Mutating an antibody Fv against a FeoA family protein

The target is a FeoA family protein from Vibrionaceae: MFGFFKKNKEKHSQQDQQKTLFGAALHTEHKIKQIRQEDQEMAYFLNTLGCFEGEPVTIVSVLSDTYVISVKDARYSIDSDLAKTVVLY

The starting Fv, numbered sequentially along each chain (H: heavy, L: light, target residues unprefixed): VH: QVHLVQSGAEVKEPGSSVTVSCKASGGSLRDFTLSWVRQAPGQGLEWMGGIIPVYGKATSAQRFQGRVTFTADESTTTVYMDLSSLRSDDTAVYYCARIPLPAVYQPIYRIPDGFHSWGQGTLVTVSS VL: EIVMTQSPATLSLSSGERATLSCRASRSVYKFLAWYQQKPGQAPRLLIYDASKRETGFSARFAGSGSGTEFTLTISSLQSEDSAIYYCQQSNIGFKYTFGQGTKVEIK

This is the structural model for those sequences.
């Protein structure tokens, strides 16, 4: 196959290879690897909730595009776009 | 301090429908989720479903899917439960109950684990 | 669906005694378990959330414990106003909930 991926498809494939909260297993304790920095104000705010490298996070439920997560014994509702910013080990 | 006031008791024929309203005072519908819980005479609590107004989403327990509908009217801060195809075993007290959903940094909301406010209950009797 | 099973169905004790109420989940609900008190003719009141956190307005005589599938509500010294039905409730799936069938606590 001599056709190579379009630039957009290559970027999409690299993003799909990073494990994030988006689409991750529910009811499983995950470990945060990093918070993506495209929105630095939001990334800083997630840090204030306890979303640091090495910290546990659990997906309690998913309803459509809404993720309910547990961090530091508190529960938060976030959208799927934010779930994609939380990279996991 | 949020008060939930429900509509009055109803007597219904089998096969008909009922609408129970729940008016919230002391807050905006965007600040919470609202569930419906029923209790048949002498029986325990049964969660039916509810609405998450800020997300425009509703969910229901499997056993009620297809015959229960939840709607909200933000202008009157009122939520409605419509139950269709009534049967005698739908005779129960119907409660609305809320979970606060305060925004900590939009679109992030903190979710406490429990129904902090309950309506007074609405008796729906389905004649046999 | 997560099934919540409470025991015993009825607990009859004298004033001042220690009551122990059990709640078992059909699979792990982690710490996401609440307890409610319901007196005759009244709506339920939230008593305990997150397995062990007591809601404002309840005496320290009420204590919740447990995690995973096994949970306990303890009333350390029963008083007449504690006569009620107690329900456990899980919210492990978020915005979807299941109640136990209740434990009736009777005084005297």
């Amino acid at each position: 196959m001599f056709g190579f991926f379009k630039k957009n498809k290559e970027k999409h494939s690299q993003q799909d290879q990073q494990k994030t909260l988006f689409g991750a297993a529910l009811h499983t304790e995950h470990k945060i690897k990093q918070i993506r920095q495209e929105d630095q104000e939001m990334a800083y705010f997630l840090n204030t909730l306890g979303c640091f490298e090495g910290e546990p996070v659990t997906i309690v439920s998913v309803l459509s595009d809404t993720y309910v997560i547990s961090v530091k014994d508190a529960r938060y509702s976030i959208d799927s776009d934010l779930a994609k910013t939380v990279v996991l080990y | 301090q949020v008060h939930l006031v429900q509509s009055g008791a109803e007597v219904k024929e089998p096969g008909s429908s009922v609408t129970v309203s729940c008016k919230a005072s002391g807050g905006s519908l965007r600040d919470f989720t609202l569930s419906w819980v029923r209790q048949a005479p002498g029986q325990g609590l049964e969660w039916m479903g509810g609405i998450i107004p800020v997300y425009g989403k509703a969910t229901s327990a499997q056993r009620f899917q297809g015959r229960v509908t939840f709607t909200a009217d933000e202008s009157t801060t009122t939520v409605y439960m419509d139950l269709s195809s009534l049967r005698s075993d739908d005779t129960a007290v119907y409660y609305c109950a809320r979970i606060p959903l305060p925004a900590v940094y939009q679109p992030i909301y903190r979710i406490p684990d429990g129904f902090h406010s309950w309506g007074q209950g609405t008796l729906v009797t389905v004649s046999s | 669906e997560i099934v919540m099973t409470q025991s015993p169905a009825t607990l009859s004790l004298s004033s001042g005694e220690r009551a122990t109420l059990s709640c078992r989940a059909s699979r792990s609900v982690y710490k996401f378990l609440a307890w409610y008190q319901q007196k005759p003719g009244q709506a339920p009141r939230l008593l305990i959330y997150d397995a062990s956190k007591r809601e404002t307005g309840f005496s320290a005589r009420f204590a919740g414990s447990g995690s995973g599938t096994e949970f306990t509500l303890t009333i350390s010294s029963l008083q007449s106003e504690d006569s009620a039905i107690y329900y456990c409730q899980q919210s492990n799936i978020g915005f979807k909930y299941t109640f136990g069938q209740g434990t009736k606590v009777e005084i005297k």

All structures and binding effects here are computed rather than measured.

The first mutant is H:Y105V in CDR-H3, where the tyrosine rests on Met42 and Phe45 of a target helix. Set against the starting baseline, it is predicted to be a far weaker binder. No reliable pose emerges, but valine is probably too short to cover both residues.

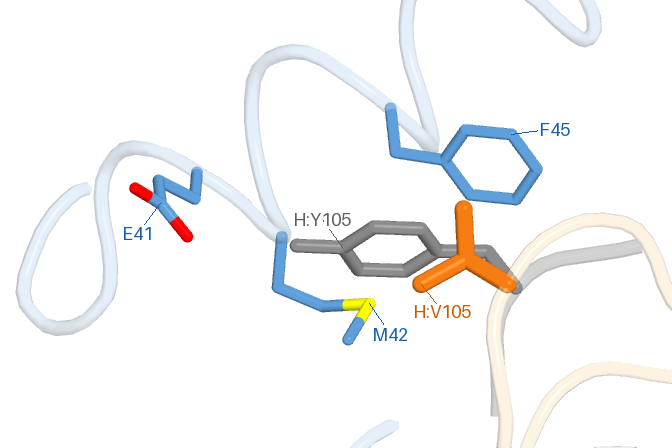
H:Y105V near Glu41, Met42 and Phe45, with the old side chain gray, the new one orange and the target's residues blue. In every panel, a dashed line is a polar contact in that particular model; the description keeps to bonds found in a majority of the models.

H:P107G removes a CDR-H3 proline that sits against Leu82. The mutant is predicted to outperform the baseline, and replaces it. Glycine only grazes Ser77, Ile78 and Asp79, and H:Ile108 loses Leu49, so the gain may come from a freer backbone rather than extra contact.

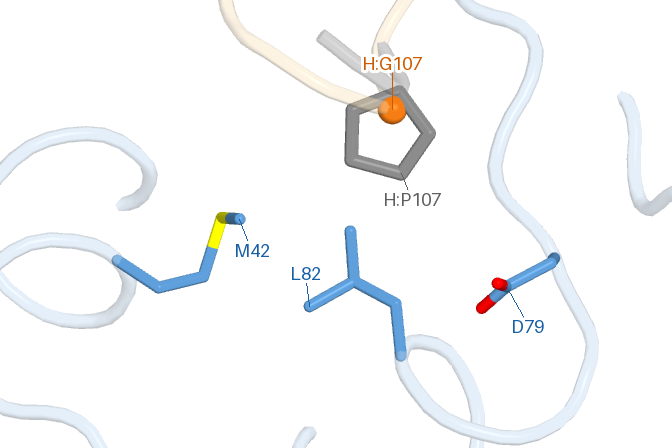
H:P107G with Met42, Asp79 and Leu82.

L:N92L changes a CDR-L3 asparagine that skims Val60 and Ser61. The mutant roughly keeps its predicted affinity and is not adopted. Leucine packs against Val60 while L:Phe32 lets go of it, which looks like an even trade.

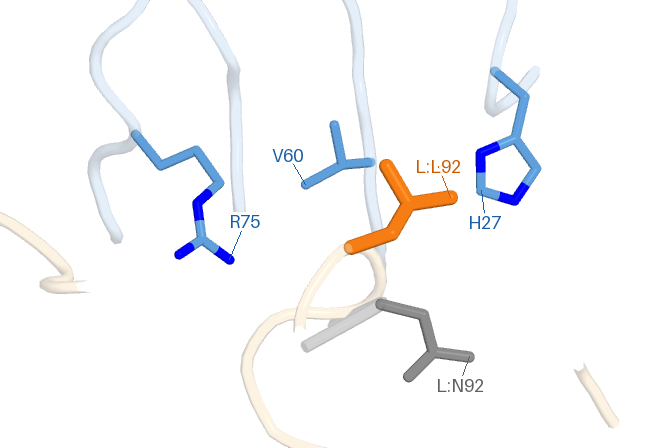
L:N92L with His27, Val60 and Arg75.

H:I108A trims a CDR-H3 side chain nestled among Met42, Phe45, Tyr76, Ile78 and Leu82. The mutation roughly preserves predicted binding, and the baseline stays. Alanine retains only Phe45, but H:Tyr105 reaches Leu82, L:Tyr30 reaches Val60, and H:Gly107 forms a backbone hydrogen bond with Asp79. These adjustments may offset the lost packing.

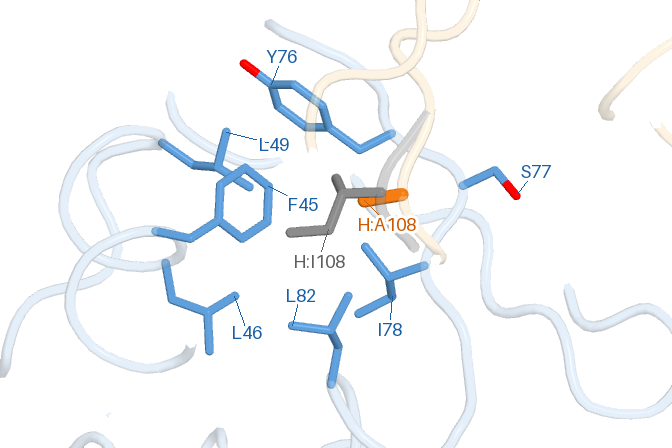
H:I108A among Phe45, Leu49, Tyr76, Ile78 and Leu82.

L:I93Y replaces a CDR-L3 isoleucine in light contact with Val60 and Ser61. It is modelled as about equivalent to the baseline and is not kept. Tyrosine brushes the same residues, so the ring apparently finds nothing more to bury.

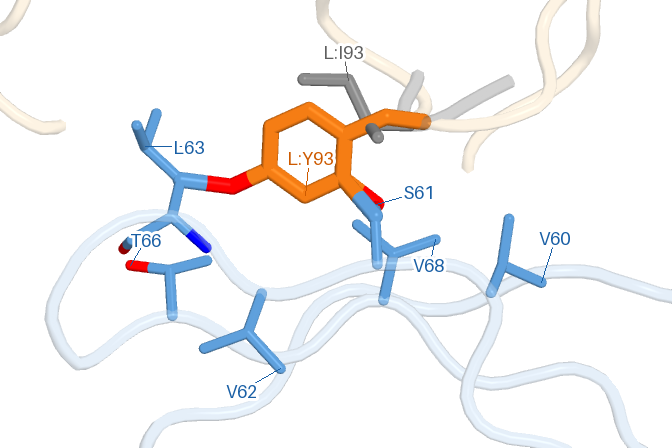
L:I93Y near Val60, Ser61 and Leu63.

L:N92I returns to the asparagine skimming Val60 and Ser61. The baseline is expected to be roughly matched, and remains. Like leucine, isoleucine takes Val60 from L:Phe32, suggesting that these binder positions compete for one small hydrophobic spot.

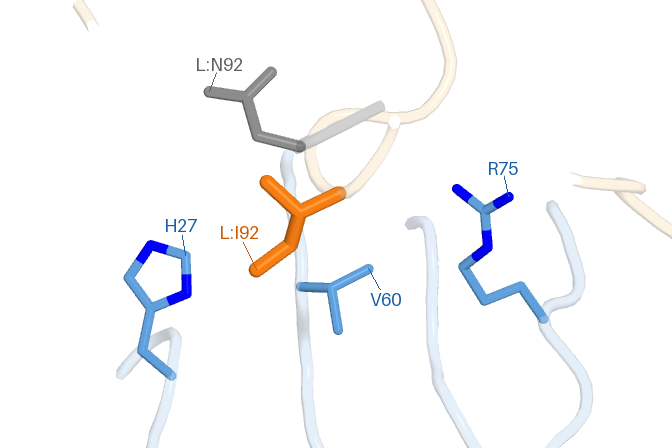
L:N92I with His27, Val60 and Arg75.

H:Y109S, L:Y30N and L:I93L come together. H:Tyr109 in CDR-H3 pairs its backbone with that of Ser77, L:Tyr30 in CDR-L1 lies against His27 and Thr58, and L:Ile93 grazes Val60 and Ser61. The mutant loses much of its predicted affinity and is dropped. It has no dependable pose. Replacing aromatics with small polar residues may remove packing or loop support, though no single mutation can be blamed.

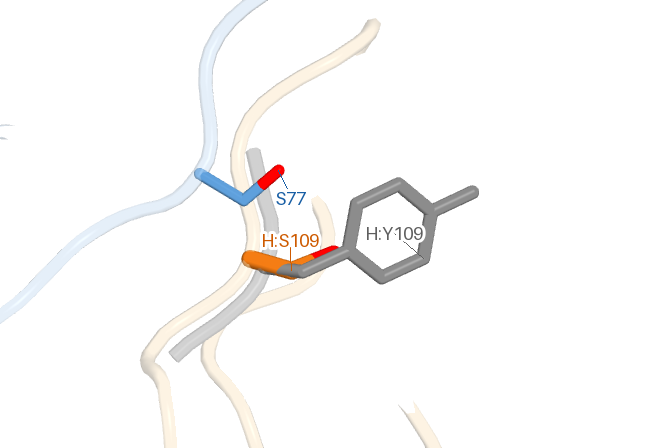
H:Y109S beside Ser77.

L:I93L is next tried alone, at the same glancing contact with Val60 and Ser61. It tightens predicted binding and joins the baseline. The backbone of L:Leu93 now hydrogen-bonds to Ser61, and L:Asn92 takes over from L:Ser91 in bonding Arg75. H:Tyr55 gains packing against Ser77, while L:Phe32 loses Val60. Leucine branches farther from the backbone than isoleucine and is smaller than tyrosine, which may let the loop settle against the target strand.

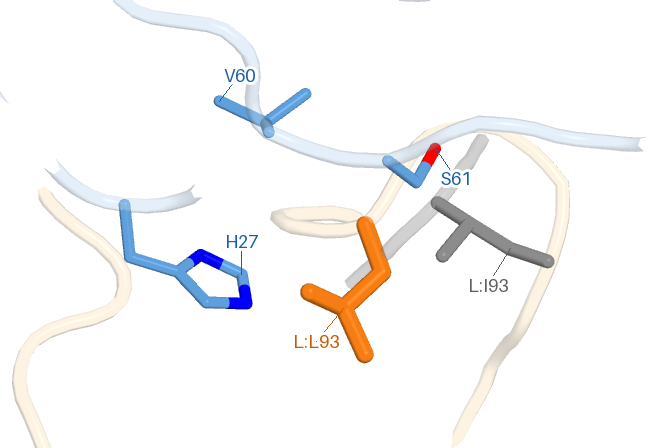
L:I93L with His27, Val60 and Ser61.

Another mutant combines H:G56D, H:V104A and L:N92L. The CDR-H2 glycine has no steady contact, the CDR-H3 valine touches Phe45 and Tyr76, and the asparagine now bonds Arg75. This is a far weaker binder in the prediction, and is discarded. With no trustworthy pose, the cause is uncertain: leucine cannot make asparagine's side-chain hydrogen bond, and aspartate might strain a turn suited to glycine.

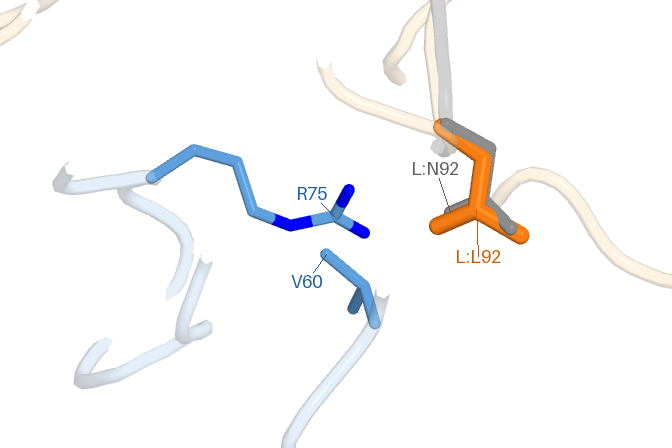
L:N92L laid onto the baseline's pose, with Val60 and Arg75.

H:K57I, H:V104A and H:P112L follow. The CDR-H2 lysine lies along Leu63 and Ser64 and hydrogen-bonds to the latter, the valine touches Phe45 and Tyr76, and the CDR-H3 proline has no lasting contact. The baseline is predicted to be outperformed, so all three are carried forward. H:Ile57 gives up Ser64 but keeps Leu63, which L:Phe95 now also reaches. H:Ala104 retains valine's partners, and H:Leu112 grazes Arg75. L:Lys31 gains a hydrogen bond to the Asp73 backbone and L:Ser91 bonds Arg75 in place of L:Asn92, while H:Ile111 loses Val68. Better burial of Leu63 may help, but the mutations are not separated.

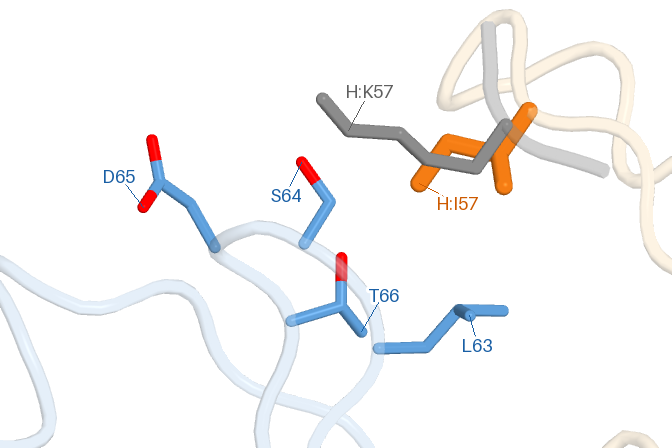
H:K57I with Leu63, Ser64, Asp65 and Thr66.

H:L34I, H:R110E and L:N92L alter a CDR-H1 leucine with no steady contact, a CDR-H3 arginine lying on Tyr76, and the asparagine, now just brushing Val60 and Arg75. Predicted affinity falls sharply, and the baseline stands. H:Ile34 stays off the target, H:Glu110 still meets Tyr76, and L:Leu92 picks up Val60. These contacts don't explain the loss, though the charge reversal could contribute.

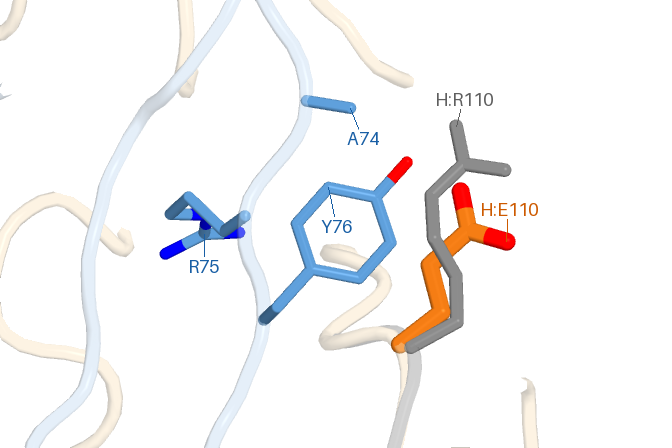
H:R110E with Ala74, Arg75 and Tyr76.

L:F95M replaces the CDR-L3 ring covering Leu63 and Val68. The mutation greatly loosens modelled binding and is rejected. Methionine holds only Leu63, and L:Lys31 loses its bond to Asp73, although L:Phe32 gains Ser70. A flexible chain probably covers this hydrophobic strand surface less well than a rigid ring.

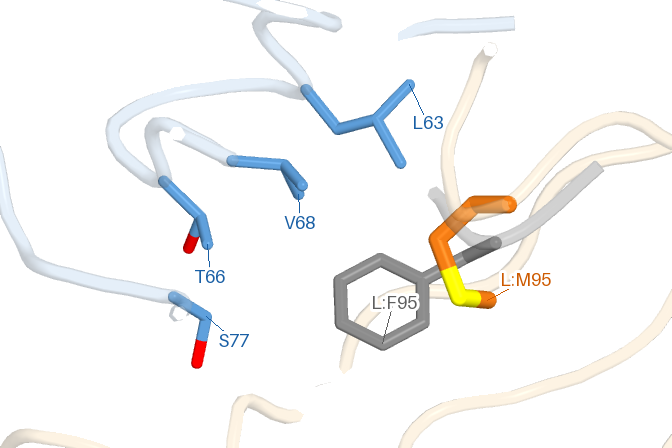
L:F95M with Leu63, Thr66, Val68 and Ser77.

H:G107Y, H:R110K and H:I111S all fall in CDR-H3. The glycine skims Ser77 through Asp79, the arginine rests on Tyr76, and the isoleucine packs along Arg75 through Ser77 while pairing backbones with Arg75. The mutant is computed to bind far more weakly and is set aside. No convincing pose is found. Tyrosine may crowd the loop and serine may strip away packing, but their effects are not isolated.

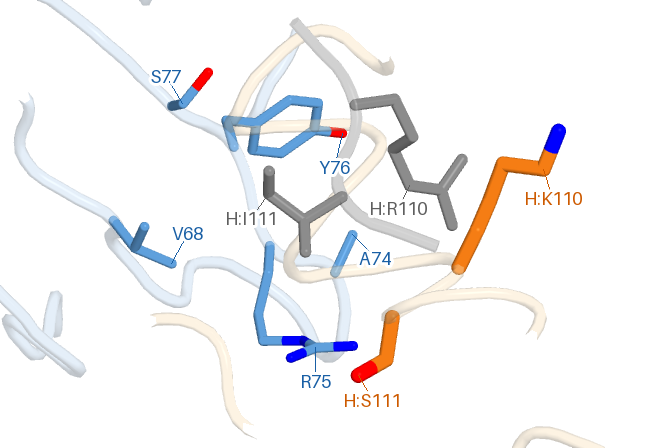
H:I111S and H:R110K laid onto the baseline's pose, with Val68, Arg75, Tyr76 and Ser77.

Next come H:Y55E, H:Y105V and H:D113G. H:Tyr55 in CDR-H2 covers Thr66 and Ser77 and hydrogen-bonds to Ser77, H:Tyr105 spans Met42 and Phe45, and H:Asp113 in CDR-H3 lightly touches Arg75. The baseline is predicted to remain much the better binder. H:Glu55 keeps the hydrogen bond without the packing, H:Val105 reaches only Phe45, and H:Gly113 grazes Arg75. H:Ala104 and H:Ile108 both leave Phase45. Lost aromatic coverage plausibly outweighs the new contacts, which include a salt bridge from L:Asp50 to Arg75.

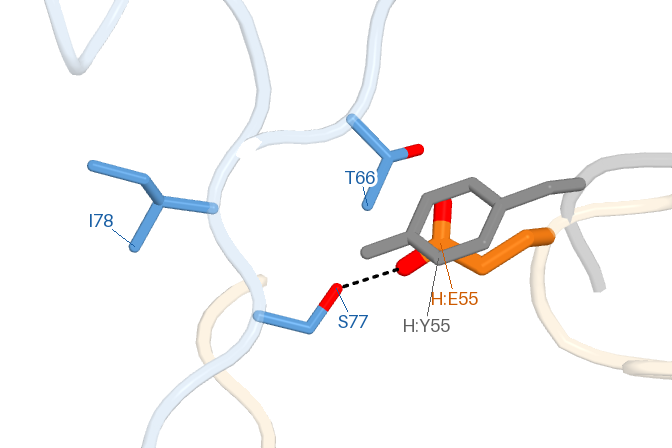
H:Y55E with Thr66, Ser77 and Ile78.

H:I111F enlarges the isoleucine lying along Arg75, Tyr76 and Ser77. The mutant loses predicted affinity and is not retained. Phenylalanine keeps the backbone bond and packs against Val68, Arg75 and Ser77, but misses Tyr76, and L:Lys31 loses its Asp73 bond. The ring may be too bulky to sit snugly here.

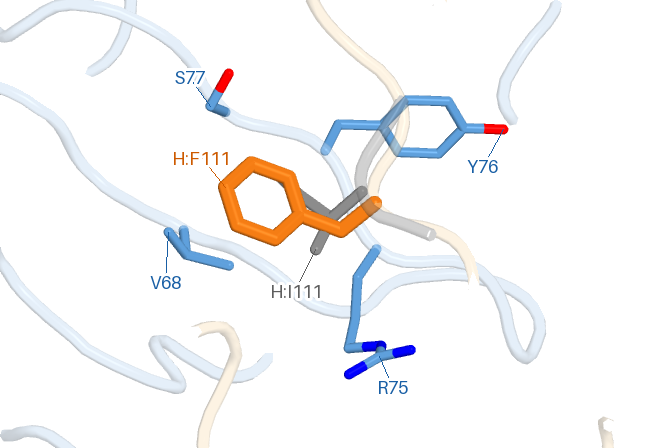
H:I111F with Val68, Arg75, Tyr76 and Ser77.

H:Y105L, H:Y109N and L:F32I each replace an aromatic. H:Tyr105 covers Met42 and Phe45, H:Tyr109 pairs backbones with Ser77, and L:Phe32 in CDR-L1 leans on Arg75. Together they severely loosen predicted binding, so the baseline holds. The pose is too uncertain to read, but the smaller side chains may fail to reproduce the rings' broad surfaces.

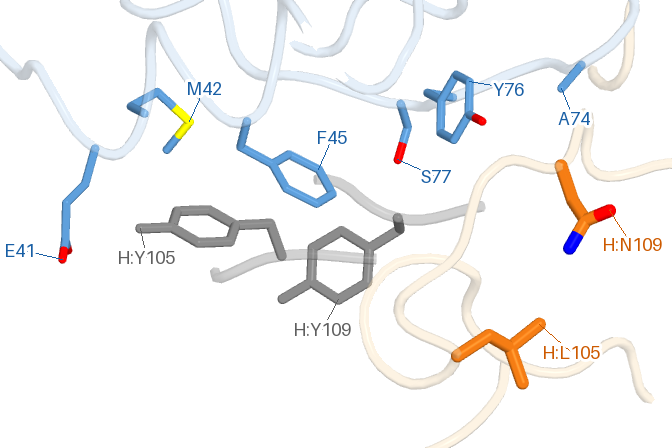
H:Y109N and H:Y105L laid onto the baseline's pose, with Met42, Phe45, Tyr76 and Ser77.

H:R110T, L:S91H and L:L93W change the arginine on Tyr76 and the CDR-L3 residues whose backbones bond Arg75 and Ser61, respectively. The mutant is modelled as a much weaker binder and is dropped. The pose shifts: H:Thr110 keeps Tyr76, but L:His91 has no stable contact and L:Trp93 merely brushes Phe2 and Ser61. Added bulk may push CDR-L3 out of hydrogen-bonding range.

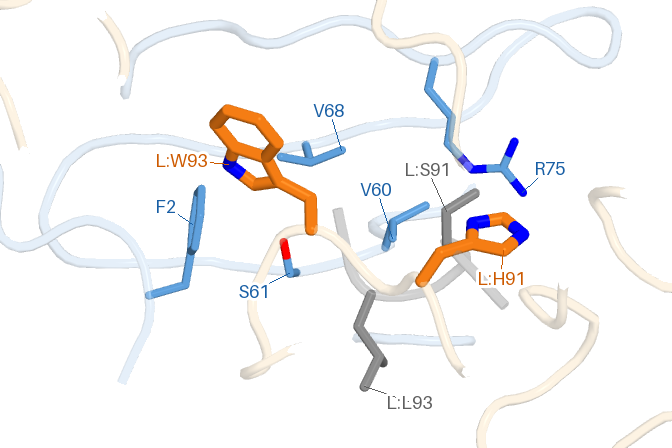
L:L93W and L:S91H with Phe2, Val60, Ser61, Val68 and Arg75.

H:D113Q swaps the aspartate at the edge of Arg75 for a neutral amide. The baseline is expected to bind far better, and stays. Glutamine packs against Arg75, but H:Ala104 loses Tyr76 and L:Lys31 loses its Asp73 bond. The aspartate forms a salt bridge with Arg75 in the starting design, so its charge probably matters even when direct contact is slight.

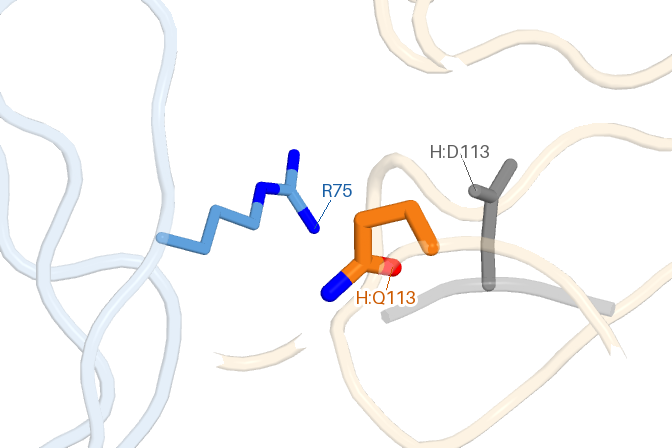
H:D113Q beside Arg75.

The best design carries H:K57I, H:V104A, H:P107G, H:P112L and L:I93L, and is predicted, with a confident interface, to bind far better than the start: VH: QVHLVQSGAEVKEPGSSVTVSCKASGGSLRDFTLSWVRQAPGQGLEWMGGIIPVYGIATSAQRFQGRVTFTADESTTTVYMDLSSLRSDDTAVYYCARIPLPAAYQGIYRILDGFHSWGQGTLVTVSS VL: EIVMTQSPATLSLSSGERATLSCRASRSVYKFLAWYQQKPGQAPRLLIYDASKRETGFSARFAGSGSGTEFTLTISSLQSEDSAIYYCQQSNLGFKYTFGQGTKVEIK

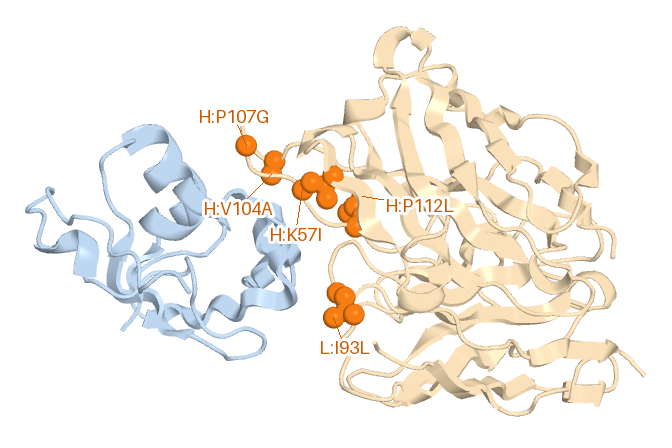
The final complex, with the target pale blue, the binder pale orange and the side chains that differ from the start as orange spheres.

The predictions favor a CDR-H3 that pairs with the target's Arg75 to Ser77 strand through the backbones of H:Tyr109 and H:Ile111, with glycine preferred over proline at H:107. They also favor aromatic cover on either side: H:Tyr105 over Met42 and Phe45, and L:Phe95 over Leu63 and Val68. Arg75 appears to want the acidic H:Asp113 nearby, and leucine suits L:93, whose backbone bonds Ser61. H:Tyr55, H:Ile57, H:Ala104, H:Arg110, L:Phe32 and L:Ser91 also line the interface, though they, like H:Tyr109, are changed only in combinations.

Extra hydrophobic bulk at L:92 brings no predicted gain, and H:108 tolerates alanine despite the isoleucine's extensive packing. The changes to avoid, by these predictions, are removing the rings at H:105 or L:95, putting a bulky ring at H:111, neutralizing H:113 and, less certainly, crowding L:91 and L:93 together.